# Side-chain replacements at an antibody interface with a cupin domain-containing protein

## The target and its site

The target is a cupin domain-containing protein from Oscillospiraceae, and the sequence shown may be one domain of it. Cupins are a large family of proteins built around a small β-barrel. The binder is an antibody Fv, made of a VH and a VL chain. Every claim about binding below derives from a predicted interface score, and the structures are modelled too; nothing here is measured.

Target sequence: MTLMCIPVGGDIGVEIHPDTDQCIRVEAGRAIVRMGACKDKLEHCHQLAAGDTVFVPCGTWHNICNVGSSPLKLSSIYVPPHHPRGTIHRTKAEAERAEH

Starting design: VH: EVQLVESGGGLVQPGGSLRLSCEASEIIFDGLSMNWVRQAPGKGLEWVSIITPSGHAYYADSVKGRFTISRDNSKNTMYLQMNSLRAEDTAVYYCARPAYKYAFAFWGQGTLVTVSS VL: QSVLTQPPSVSAAPGQKVTISCSGSSSNIGLFHVSWYQQLPGTAPKLLIYDNNKRPSGIPDRFSGSKSGTSATLGITGLQTGDEADYYCGTDDRYDIGLVFGGGTKLTVL

The two are predicted to dock like this:
């Protein structure tokens, strides 16, 4: 679990976690979380307030912005991708090489 | 010290357009959201729009679809393009910026927009 | 009209104490911190109180803030004639982006 404080008017910048899912809870403040498949096009927008939670799947570009008037306080839990997908669905090239 | 200077206000007819500018003197402009807040004569404060550090914009329902906020971080300047102006848009327009710990800690002196026939 | 309700005016003599109320709801004051702004005649607003009860540097301690439930209060002790101004409460809202302001309270020092 990770605790974060985003100052008024700030954001974390566009990020991606290729192999880790993230569950974000707003502990205090008002946030917008934007997500998308492309770094330049975060088309999904989630407006959050204290008590709200959002799930960011691994491999998803995202940003978190404090759009409120007080510091934004978040708690995050980072989890590996669900095991059956991570174990079974490695890249096709990796799976083919492993059979040799 | 942070200083915010608005410009571009004036008299315009209903249905007209006007572009406001807010120039910031501080080097951390591109790391923070910027806001427009307006005040009609003799009335209270009304939030108008915010632009995030990454350039995403959000608007009050009263101006959505008519106003466009933008920023040019290389010039430390925020803009408000106002189209299809109405009499109820008559107000002093303030740009406002948060301090990192504080709500709207820095305000410009405002620019007056008058929409009248 | 204003989402946050303030009395339109208050008055008191120099040296006295005054309070200004700000009533909201569970979607705003009940969930978020409150800020207060002072607007002297003919000037831009100035941040007076943030995070319910904290003062920015340069604001004297005779200005105080508190919050209980869905209401907030600005207190001013030792009133001075220079305190004549409009005072606004502001906060966030769960359902809307942007700061929500009270309608303002005109303080007169008699």
């Amino acid at each position: 679990m990770t605790l974060m404080c985003i100052p008024v008017g700030g954001d974390i910048g566009v990020e991606i976690h290729p192999d880790t899912d993230q569950c974000i809870r707003v502990e205090a403040g008002r946030a917008i979380v934007r997500m998308g498949a492309c770094k330049d096009k975060l088309e999904h927008c989630h407006q959050l307030a204290a008590g709200d939670t959002v799930f960011v799947p691994c491999g998803t570009w995202h940003n978190i912005c404090n759009v409120g008037s007080s510091p934004l306080k978040l708690s995050s839990i980072y989890v590996p991708p669900h095991h059956p997908r991570g174990t079974i669905h490695r890249t096709k090239a990796e799976a083919e090489r492993a059979e040799h | 010290e942070v200083q915010l200077v608005e410009s571009g206000g004036g008299l315009v007819q209903p249905g007209g357009s006007l572009r406001l500018s807010c120039e910031a003197s501080e080097i951390i402009f591109d790391g923070l959201s910027m806001n427009w807040v307006r005040q009609a004569p003799g009335k209270g404060l009304e939030w108008v729009s915010i632009i995030t550090p990454s350039g995403h914009a959000y608007y009050a329902d009263s101006v959505k679809g008519r106003f466009t906020i933008s920023r040019d971080n290389s010039k430390n300047t925020m803009y408000l393009q106002m189209n299809s102006l109405r009499a109820e848009d008559t107000a002093v327009y303030y740009c406002a910026r948060p301090a990192y710990k504080y709500a709207f800690a820095f305000w410009g002196q405002g620019t007056l927009v008058t929409v009248s026939s | 009209q204003s989402v946050l309700t303030q009395p339109p005016s208050v008055s008191a003599a120099p040296g006295q104490k005054v309070t200004i109320s700000c009533s909201g709801s569970s979607s705003n004051i009940g969930l978020f911190h409150v800020s207060w702004y002072q607007q002297l005649p003919g000037t831009a607003p100035k941040l007076l109180i943030y995070d319910n009860n904290k003062r920015p540097s340069g604001i004297p301690d005779r200005f105080s803030g508190s919050k209980s439930g869905t209401s907030a209060t600005l207190g001013i002790t030792g009133l001075q004639t220079g305190d004549e101004a409009d005072y606004y409460c502001g906060t966030d809202d769960r359902y809307d982006i942007g700061l929500v302001f009270g309608g303002g309270t005109k303080l007169t020092v008699l």

Residues are numbered sequentially along each chain. The target's site combines β-strand residues, among them Arg30, Ile32, Arg34, Gln47, Asp52 and Cys65, with the loops Pro7–Asp11, Asp40–Leu42 and Val67–Pro71. It therefore offers two arginines, an acidic residue, a greasy patch around Ile32 and Val67, and a glycine-rich loop with little side chain to grip.

In the starting model, VH covers the Pro7–Asp11 loop, Cys65 and Arg34, while VL covers Arg30, Ala49–Asp52 and the loop at Gly68–Ser70. Both chains reach Val67. Each round below replaces residues in the parent, meaning the best design so far.

## VH T52I + VL D92R

With T52I and D92R together, computed binding goes down sharply, and the parent stays. In the parent, Thr52 (CDR-H2) rests on the target's Cys65, while Asp92 (CDR-L3) lies against Arg30 and Gly68 and hydrogen-bonds to Ser69. Neither new side chain receives a reliable modelled position. A plausible reason is charge: D92R sets a positive group near the target's own Arg30. The share due to T52I is unknown.

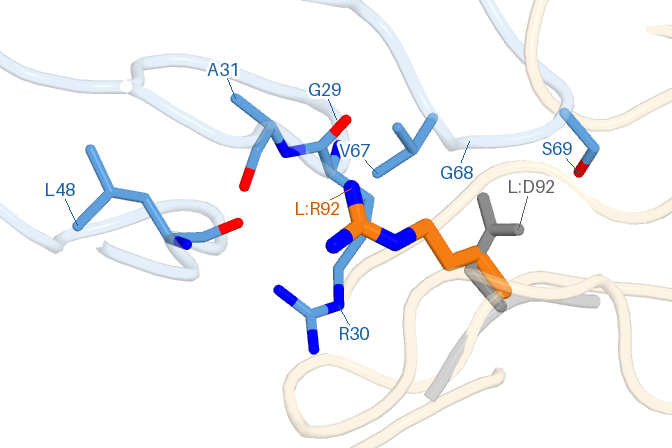
VL D92R laid onto the earlier design's pose near target Arg30, Gly68 and Ser69, with the old side chain gray, the new one orange and the target's residues blue. Here and below, any dashes link polar atoms that lie close in one sampled model; a bond that most other predictions lack is treated as absent in the text.

## VH S33F + VH A103L + VL F32S

This triple replacement is far inferior to the parent by the score and is not kept. Ser33 (CDR-H1) pairs backbone to backbone with the target's Gly9, Ala103 (CDR-H3) grazes Ser69, and VL Phe32 (CDR-L1) covers Gly29, Arg30 and Ala49. The replacements cannot be placed with confidence. F32S removes a broad aromatic surface, which probably costs contact, but the two bulkier VH side chains may matter as well.

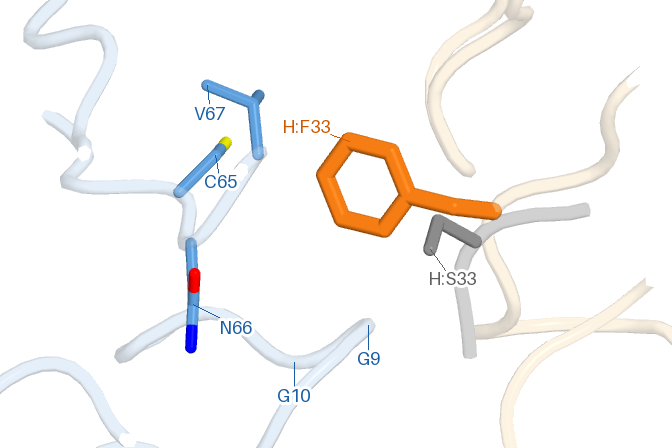
VH S33F near target Gly9, Cys65 and Asn66.

## VL L31I + VL F32Y

L31I and F32Y are jointly predicted to be very harmful, so the parent is unchanged. Here the new contacts can be read. Tyr32 still covers Gly29 and Arg30, shifts from Ala49 to Ala50, and gains side-chain hydrogen bonds to the backbones of Gly29 and Ala50. Ile31 loses the light touch that Leu31 had on Ala49 and Ala50. These changes do not account for so large a drop.

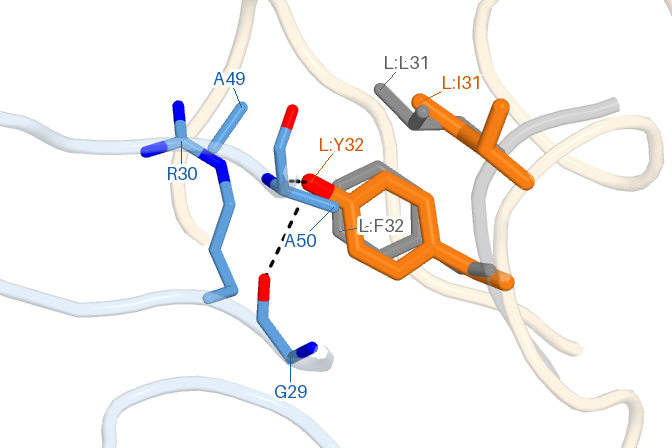
VL F32Y and L31I near target Gly29, Arg30, Ala49 and Ala50.

## VH Y102R + VL I97V

The pair Y102R and I97V is expected to be a much weaker binder than the parent, which remains in place. Tyr102 (CDR-H3) makes only slight contact with the target's Val8 and Ser69. Ile97 (CDR-L3) does more, filling the space against Ile32, Gln47 and Val67. No dependable pose exists for either newcomer. Valine is smaller than isoleucine and may fill that greasy patch less well, though Y102R could equally be responsible.

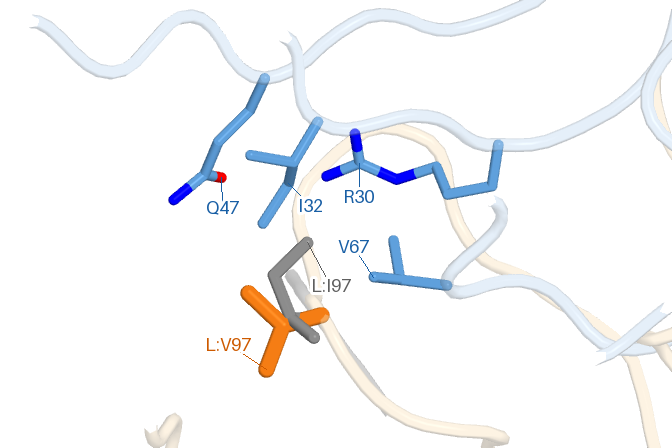
VL I97V laid onto the earlier design's pose near target Ile32, Gln47 and Val67.

## VH P53L + VL I97F + VL L99V

By the score, these three replacements are far inferior, and the parent carries on. Pro53 (CDR-H2) sits against the target's Asp11, Ile97 against Ile32, Gln47 and Val67, and Leu99 (CDR-L3) only brushes Ser69. The model does not settle on positions for the new residues. Phenylalanine is larger than isoleucine and may be too big for the space at position 97, but the other two edits cloud that reading.

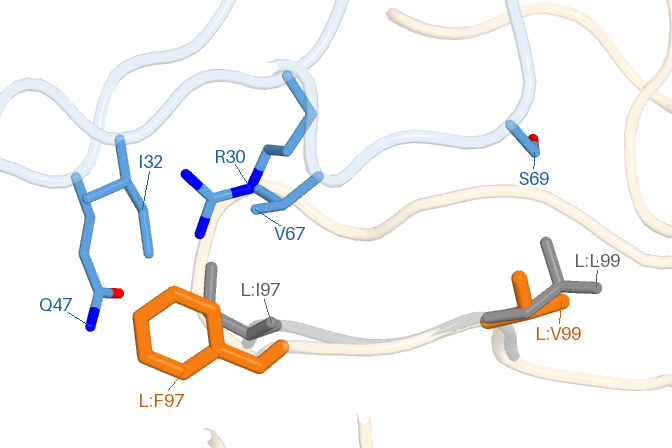
VL I97F and L99V laid onto the earlier design's pose near target Ile32, Gln47, Val67 and Ser69.

## VL D93Y + VL Y95F

Computed binding falls steeply with D93Y and Y95F, and neither is carried forward. Asp93 (CDR-L3) uses its backbone to hydrogen-bond to the target's Arg30, and neighbouring Tyr95 touches the same arginine lightly. What replaces these contacts is not clear from the model. Tyrosine is much bulkier than aspartate, so D93Y may disturb this tightly packed loop; Y95F, which removes only a hydroxyl, is not tested separately.

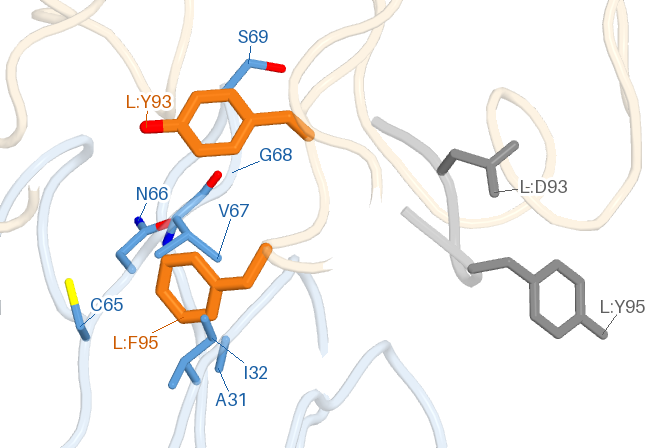
VL Y95F and D93Y laid onto the earlier design's pose near target Ile32, Val67, Gly68 and Ser69.

## VH Y58E + VH A99F + VL L31M

This combination is predicted to be very harmful, leaving the parent as it was. Tyr58 (CDR-H2) covers the target's Ile32 and hydrogen-bonds to Arg34, whereas Ala99 (CDR-H3) and VL Leu31 make only marginal contacts, with Val8 and with Ala49 and Ala50. The replacements have no trustworthy placement. Glutamate could in principle suit Arg34, but it lacks the aromatic ring that shields Ile32, a likely cost.

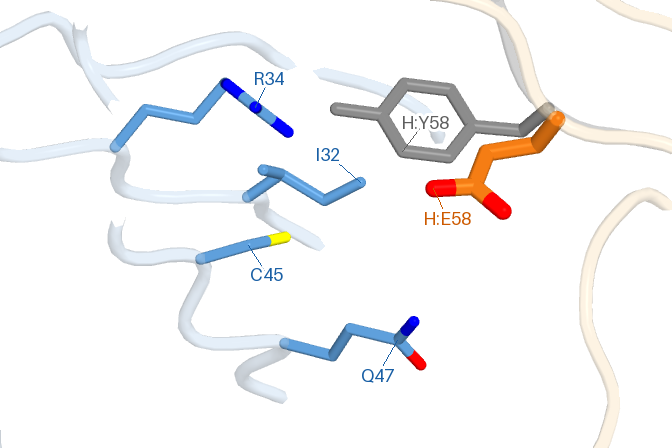
VH Y58E laid onto the earlier design's pose near target Ile32, Arg34, Cys45 and Gln47.

## VL R94W + VL D96E

R94W with D96E is expected to bind far more weakly than the parent, which is retained. Arg94 (CDR-L3) is the busiest VL residue: its side chain forms a salt bridge with the target's Asp52, hydrogen-bonds to the backbone of Ala50 and lies on Ala49, while its backbone bonds to Arg30. Asp96 also bonds to Arg30 through its backbone. Neither replacement is confidently positioned. Tryptophan has no charge to pair with Asp52, which probably explains part of the loss.

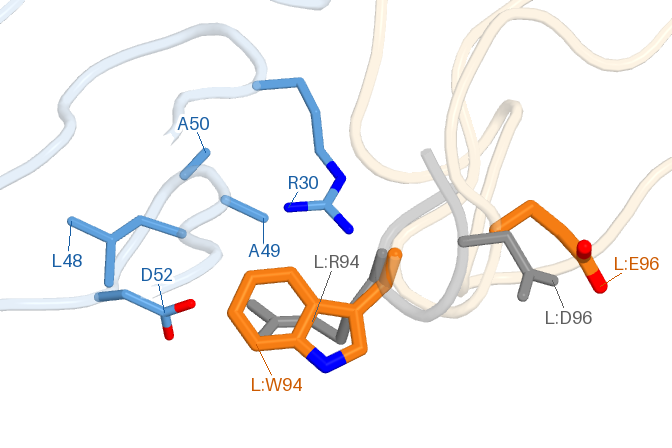
VL R94W and D96E laid onto the earlier design's pose near target Arg30, Ala49, Ala50 and Asp52.

## VH G31A + VH S54W + VH Y58L

These three VH replacements score far below the parent and are set aside. Gly31 (CDR-H1) grazes the target's Gly9 and Gly10, and Ser54 (CDR-H2) grazes Asp11 and Asn63; Tyr58 is the substantial contact, on Ile32 and Arg34. The new arrangement cannot be read from the model. Leucine keeps some greasy surface but has no hydroxyl to bond with Arg34, which may contribute, as may the bulk of S54W.

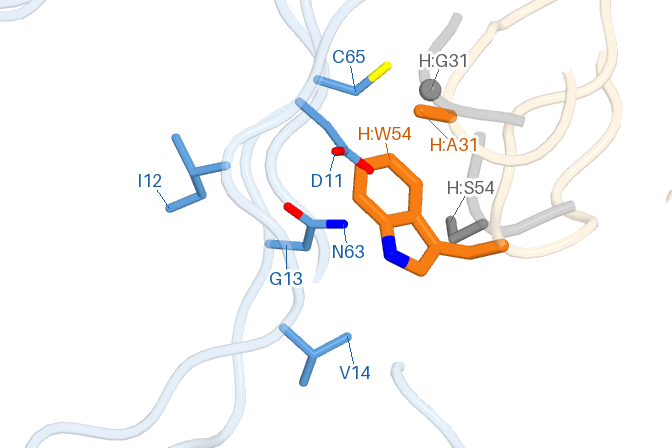
VH S54W and G31A laid onto the earlier design's pose near target Asp11, Asn63 and Cys65.

## VH P53K + VL T91N

With P53K and T91N, computed binding again drops by a large margin, and the parent is kept. Pro53 lies against the target's Asp11, while Thr91 (CDR-L3) has no steady contact with the target. A lysine near an aspartate looks attractive on charge alone, yet the prediction does not reward it here. With no reliable pose for either new residue, the contacts offer no explanation.

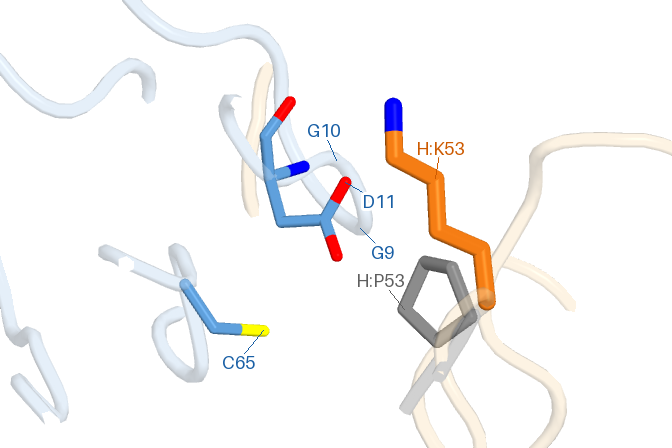
VH P53K laid onto the earlier design's pose near target Gly9, Gly10, Asp11 and Cys65.

## VH S33T + VH P53L + VH Y58E

This set is predicted to be a far weaker binder, and none of it enters the parent. It touches three VH contacts at once: Ser33 on Gly9, Pro53 on Asp11, and Tyr58 on Ile32 and Arg34. The model gives no firm position for any replacement. Losing the aromatic ring at position 58 is again a likely cost, but this round cannot separate Y58E from S33T or P53L.

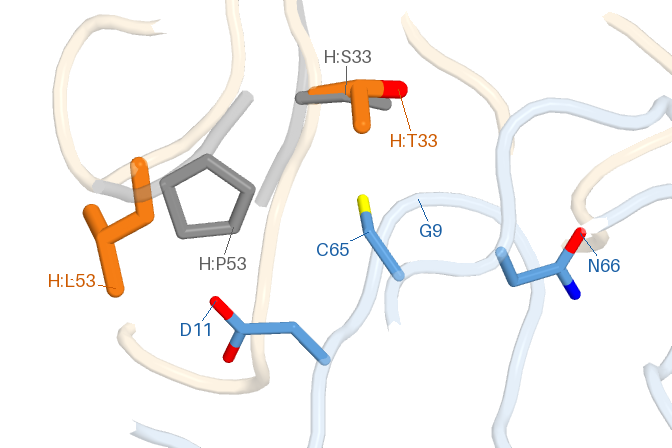
VH P53L and S33T laid onto the earlier design's pose near target Gly9, Asp11, Cys65 and Asn66.

## VH H56W + VL D96S

H56W and D96S together are superior to the parent by the score, and both are carried forward. His56 (CDR-H2) packs against the target's Arg34 and hydrogen-bonds to it; Trp56 keeps the packing but gives up the bond. Ser96 preserves the backbone hydrogen bond to Arg30 that Asp96 made. The wide aromatic surface of tryptophan may suit the flat, charged end of Arg34, though D96S could share in the gain.

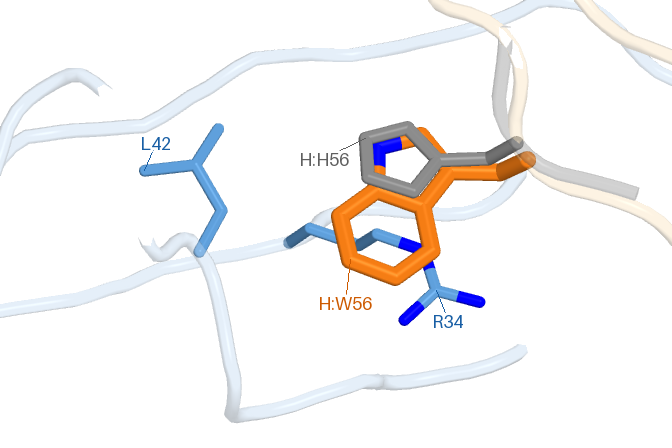
VH H56W near target Arg34 and Leu42.

## VH Y100F + VL L31F + VL Y95S

Measured against the new parent, this trio is predicted to be harmful, though less drastically than many earlier sets, and it is dropped. Phe100 (CDR-H3) still packs on the target's Pro7 and still pairs backbone to backbone with Val8. Phe31 stays on Ala50, and Ser95 still only skims Arg30. With every listed contact preserved, the contacts do not explain the decline.

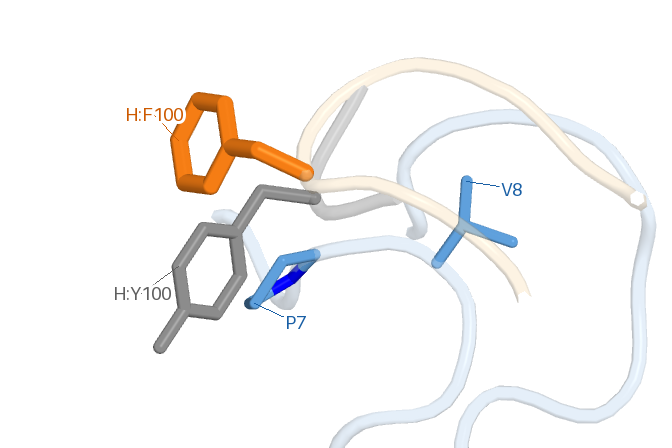
VH Y100F near target Pro7 and Val8.

## VH L32F + VH P53L

L32F plus P53L gives a weaker predicted binder, so the parent holds. VH Leu32 (CDR-H1) packs on the target's Gly9, whereas Phe32 makes only faint contact with Val8 and Gly9. Leu53 keeps Asp11 and adds Gly10, but across the interface VL Phe32 loses its packing on Ala49. The larger phenylalanine probably settles less well against the glycine loop, and the extra contact from Leu53 does not make up the difference.

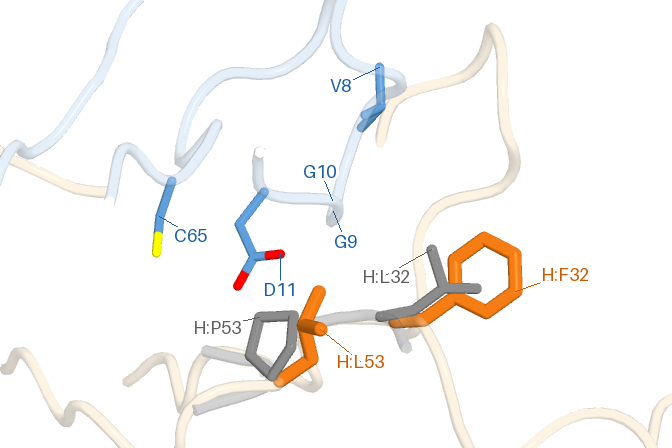
VH P53L and L32F near target Val8, Gly9, Gly10 and Asp11.

## VH S33T + VH A99S

Computed binding goes up with S33T and A99S, which both join the parent. Thr33 repeats what Ser33 did, packing on the target's Gly9 and pairing with its backbone, and Ser99 touches Val8 as lightly as Ala99 did. The contacts therefore do not show where the gain arises. Both changes are small, and S33T now looks less likely to be the main fault in its earlier combination with P53L and Y58E.

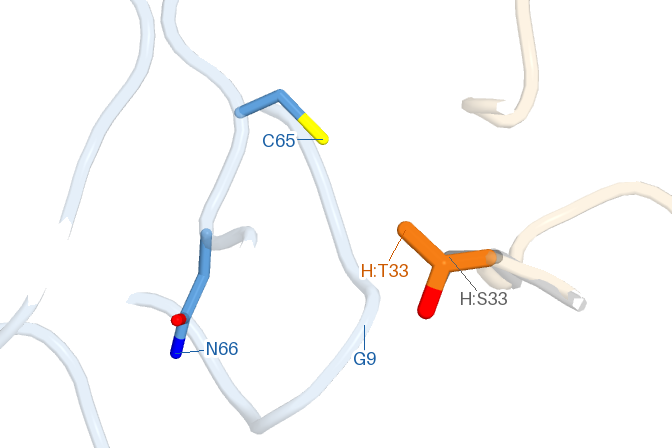
VH S33T near target Gly9, Cys65 and Asn66.

## VH G31N + VL S96D

G31N and S96D are predicted to be harmless but no improvement, and the parent stays. Asn31 grazes Gly9 and Gly10 just as Gly31 did, and Asp96, the original residue, keeps the backbone bond to Arg30. Elsewhere, VH Ser54 gains a hydrogen bond to Arg34, while VH Tyr58 and VL Ile97 lose packing on Ile32, and VL Arg94 loses Ala49. These gains and losses may roughly cancel.

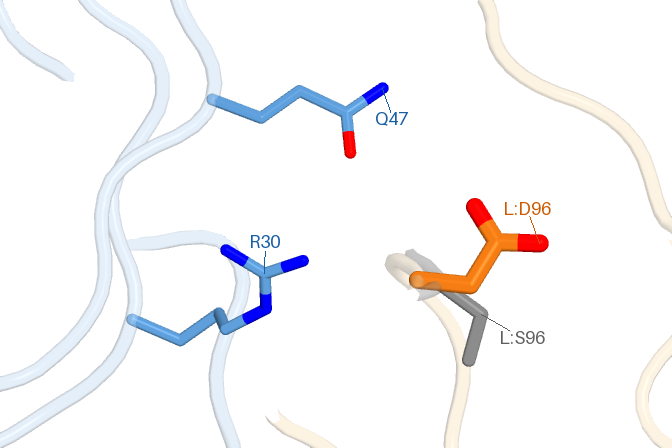
VL S96D near target Arg30 and Gln47.

## VH Y102R + VH A103V + VL S96G

This triple is far inferior by the score, and the parent is unchanged. Tyr102 touches the target's Val8 lightly, Ala103 now packs on Ser69, and Ser96 bonds to Arg30 through its backbone. None of the replacements has a dependable pose. Y102R places a charged side chain near the greasy Val8, a possible penalty, but A103V and S96G change at the same time.

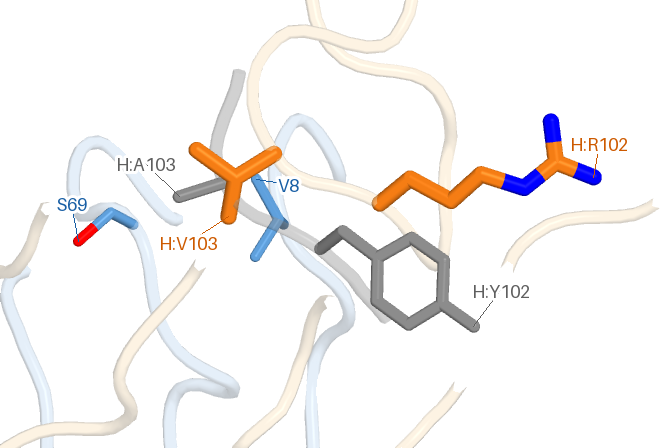
VH A103V and Y102R near target Val8 and Ser69.

## VH W56Y + VH Y102A + VH A103G

W56Y, Y102A and A103G together are expected to make a stronger binder, and all three become part of the parent. Tyr56 stays packed on the target's Arg34, and its side chain adds a hydrogen bond to the backbone of Leu42. Ala102 makes slight contact with Val8 and Ser69, and Gly103 exchanges packing on Ser69 for a backbone-to-backbone hydrogen bond. Tyrosine's pairing of an aromatic ring with a polar hydroxyl probably helps, though the gain cannot be divided among the three.

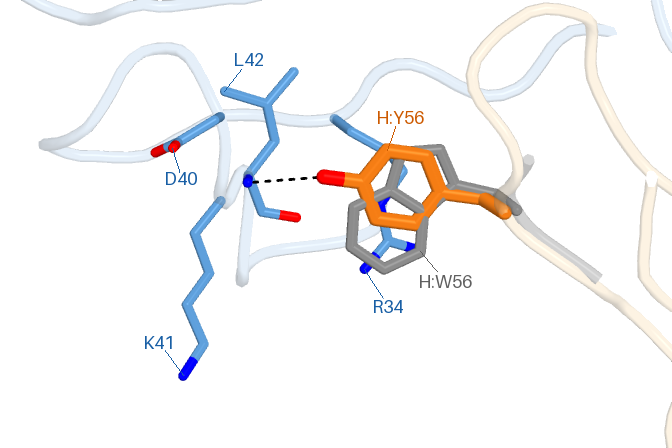
VH W56Y near target Arg34, Asp40, Lys41 and Leu42.

## The resulting design

Final design: VH: EVQLVESGGGLVQPGGSLRLSCEASEIIFDGLTMNWVRQAPGKGLEWVSIITPSGYAYYADSVKGRFTISRDNSKNTMYLQMNSLRAEDTAVYYCARPSYKAGFAFWGQGTLVTVSS VL: QSVLTQPPSVSAAPGQKVTISCSGSSSNIGLFHVSWYQQLPGTAPKLLIYDNNKRPSGIPDRFSGSKSGTSATLGITGLQTGDEADYYCGTDDRYSIGLVFGGGTKLTVL

This last parent is the best design overall, and its computed binding is far above that of the start. It carries S33T, H56Y, A99S, Y102A and A103G in VH, and D96S in VL.

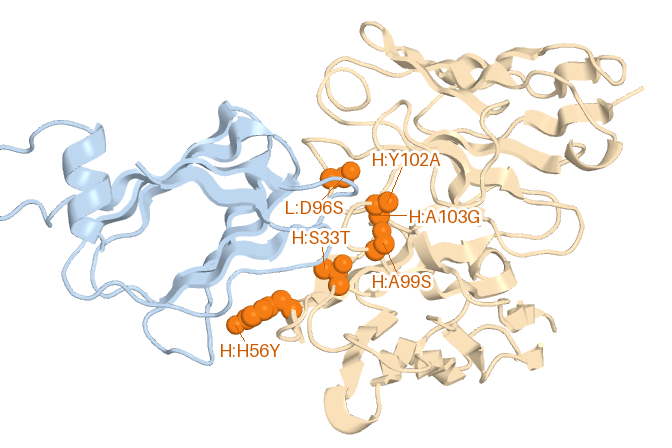
The whole final complex, with the target pale blue, the binder pale orange and the side chains that differ from the start as orange spheres.

## What this target wants from a binder

The predictions favor an aromatic residue at VH 56, over the target's Arg34. Tryptophan and then tyrosine each arrive in an improved set, and tyrosine also reaches the Leu42 backbone. VH Tyr58 seems worth keeping for both its ring and its hydroxyl, since every set with glutamate or leucine there falls far behind.

Against the glycine loop, small and well-fitted side chains look best. Threonine at VH 33 is compatible with improvement, while phenylalanine at VH 33 or VH 32 appears only in losing sets. VH Pro53 is best left alone: leucine and lysine bring no benefit in any combination tried. At VH 102 and 103, alanine and glycine accompany a gain, whereas sets with arginine at 102, or leucine or valine at 103, score far worse.

On the VL side, the predictions favor keeping Phe32 over Gly29 and Arg30, Asp92 beside Arg30 and Ser69, Arg94 paired with Asp52, and Ile97 in the patch of Ile32, Gln47 and Val67. Both a smaller and a larger side chain at 97 sit in failing sets. Position 96 works mainly through its backbone and accepts serine or aspartate; glutamate and glycine occur only in poor combinations.

What to avoid, then, is positive charge next to Arg30, loss of the charge that pairs with Asp52, and bulk against the glycine loop. Because the replacements are always made in groups, each of these lessons is a likelihood rather than an isolated effect.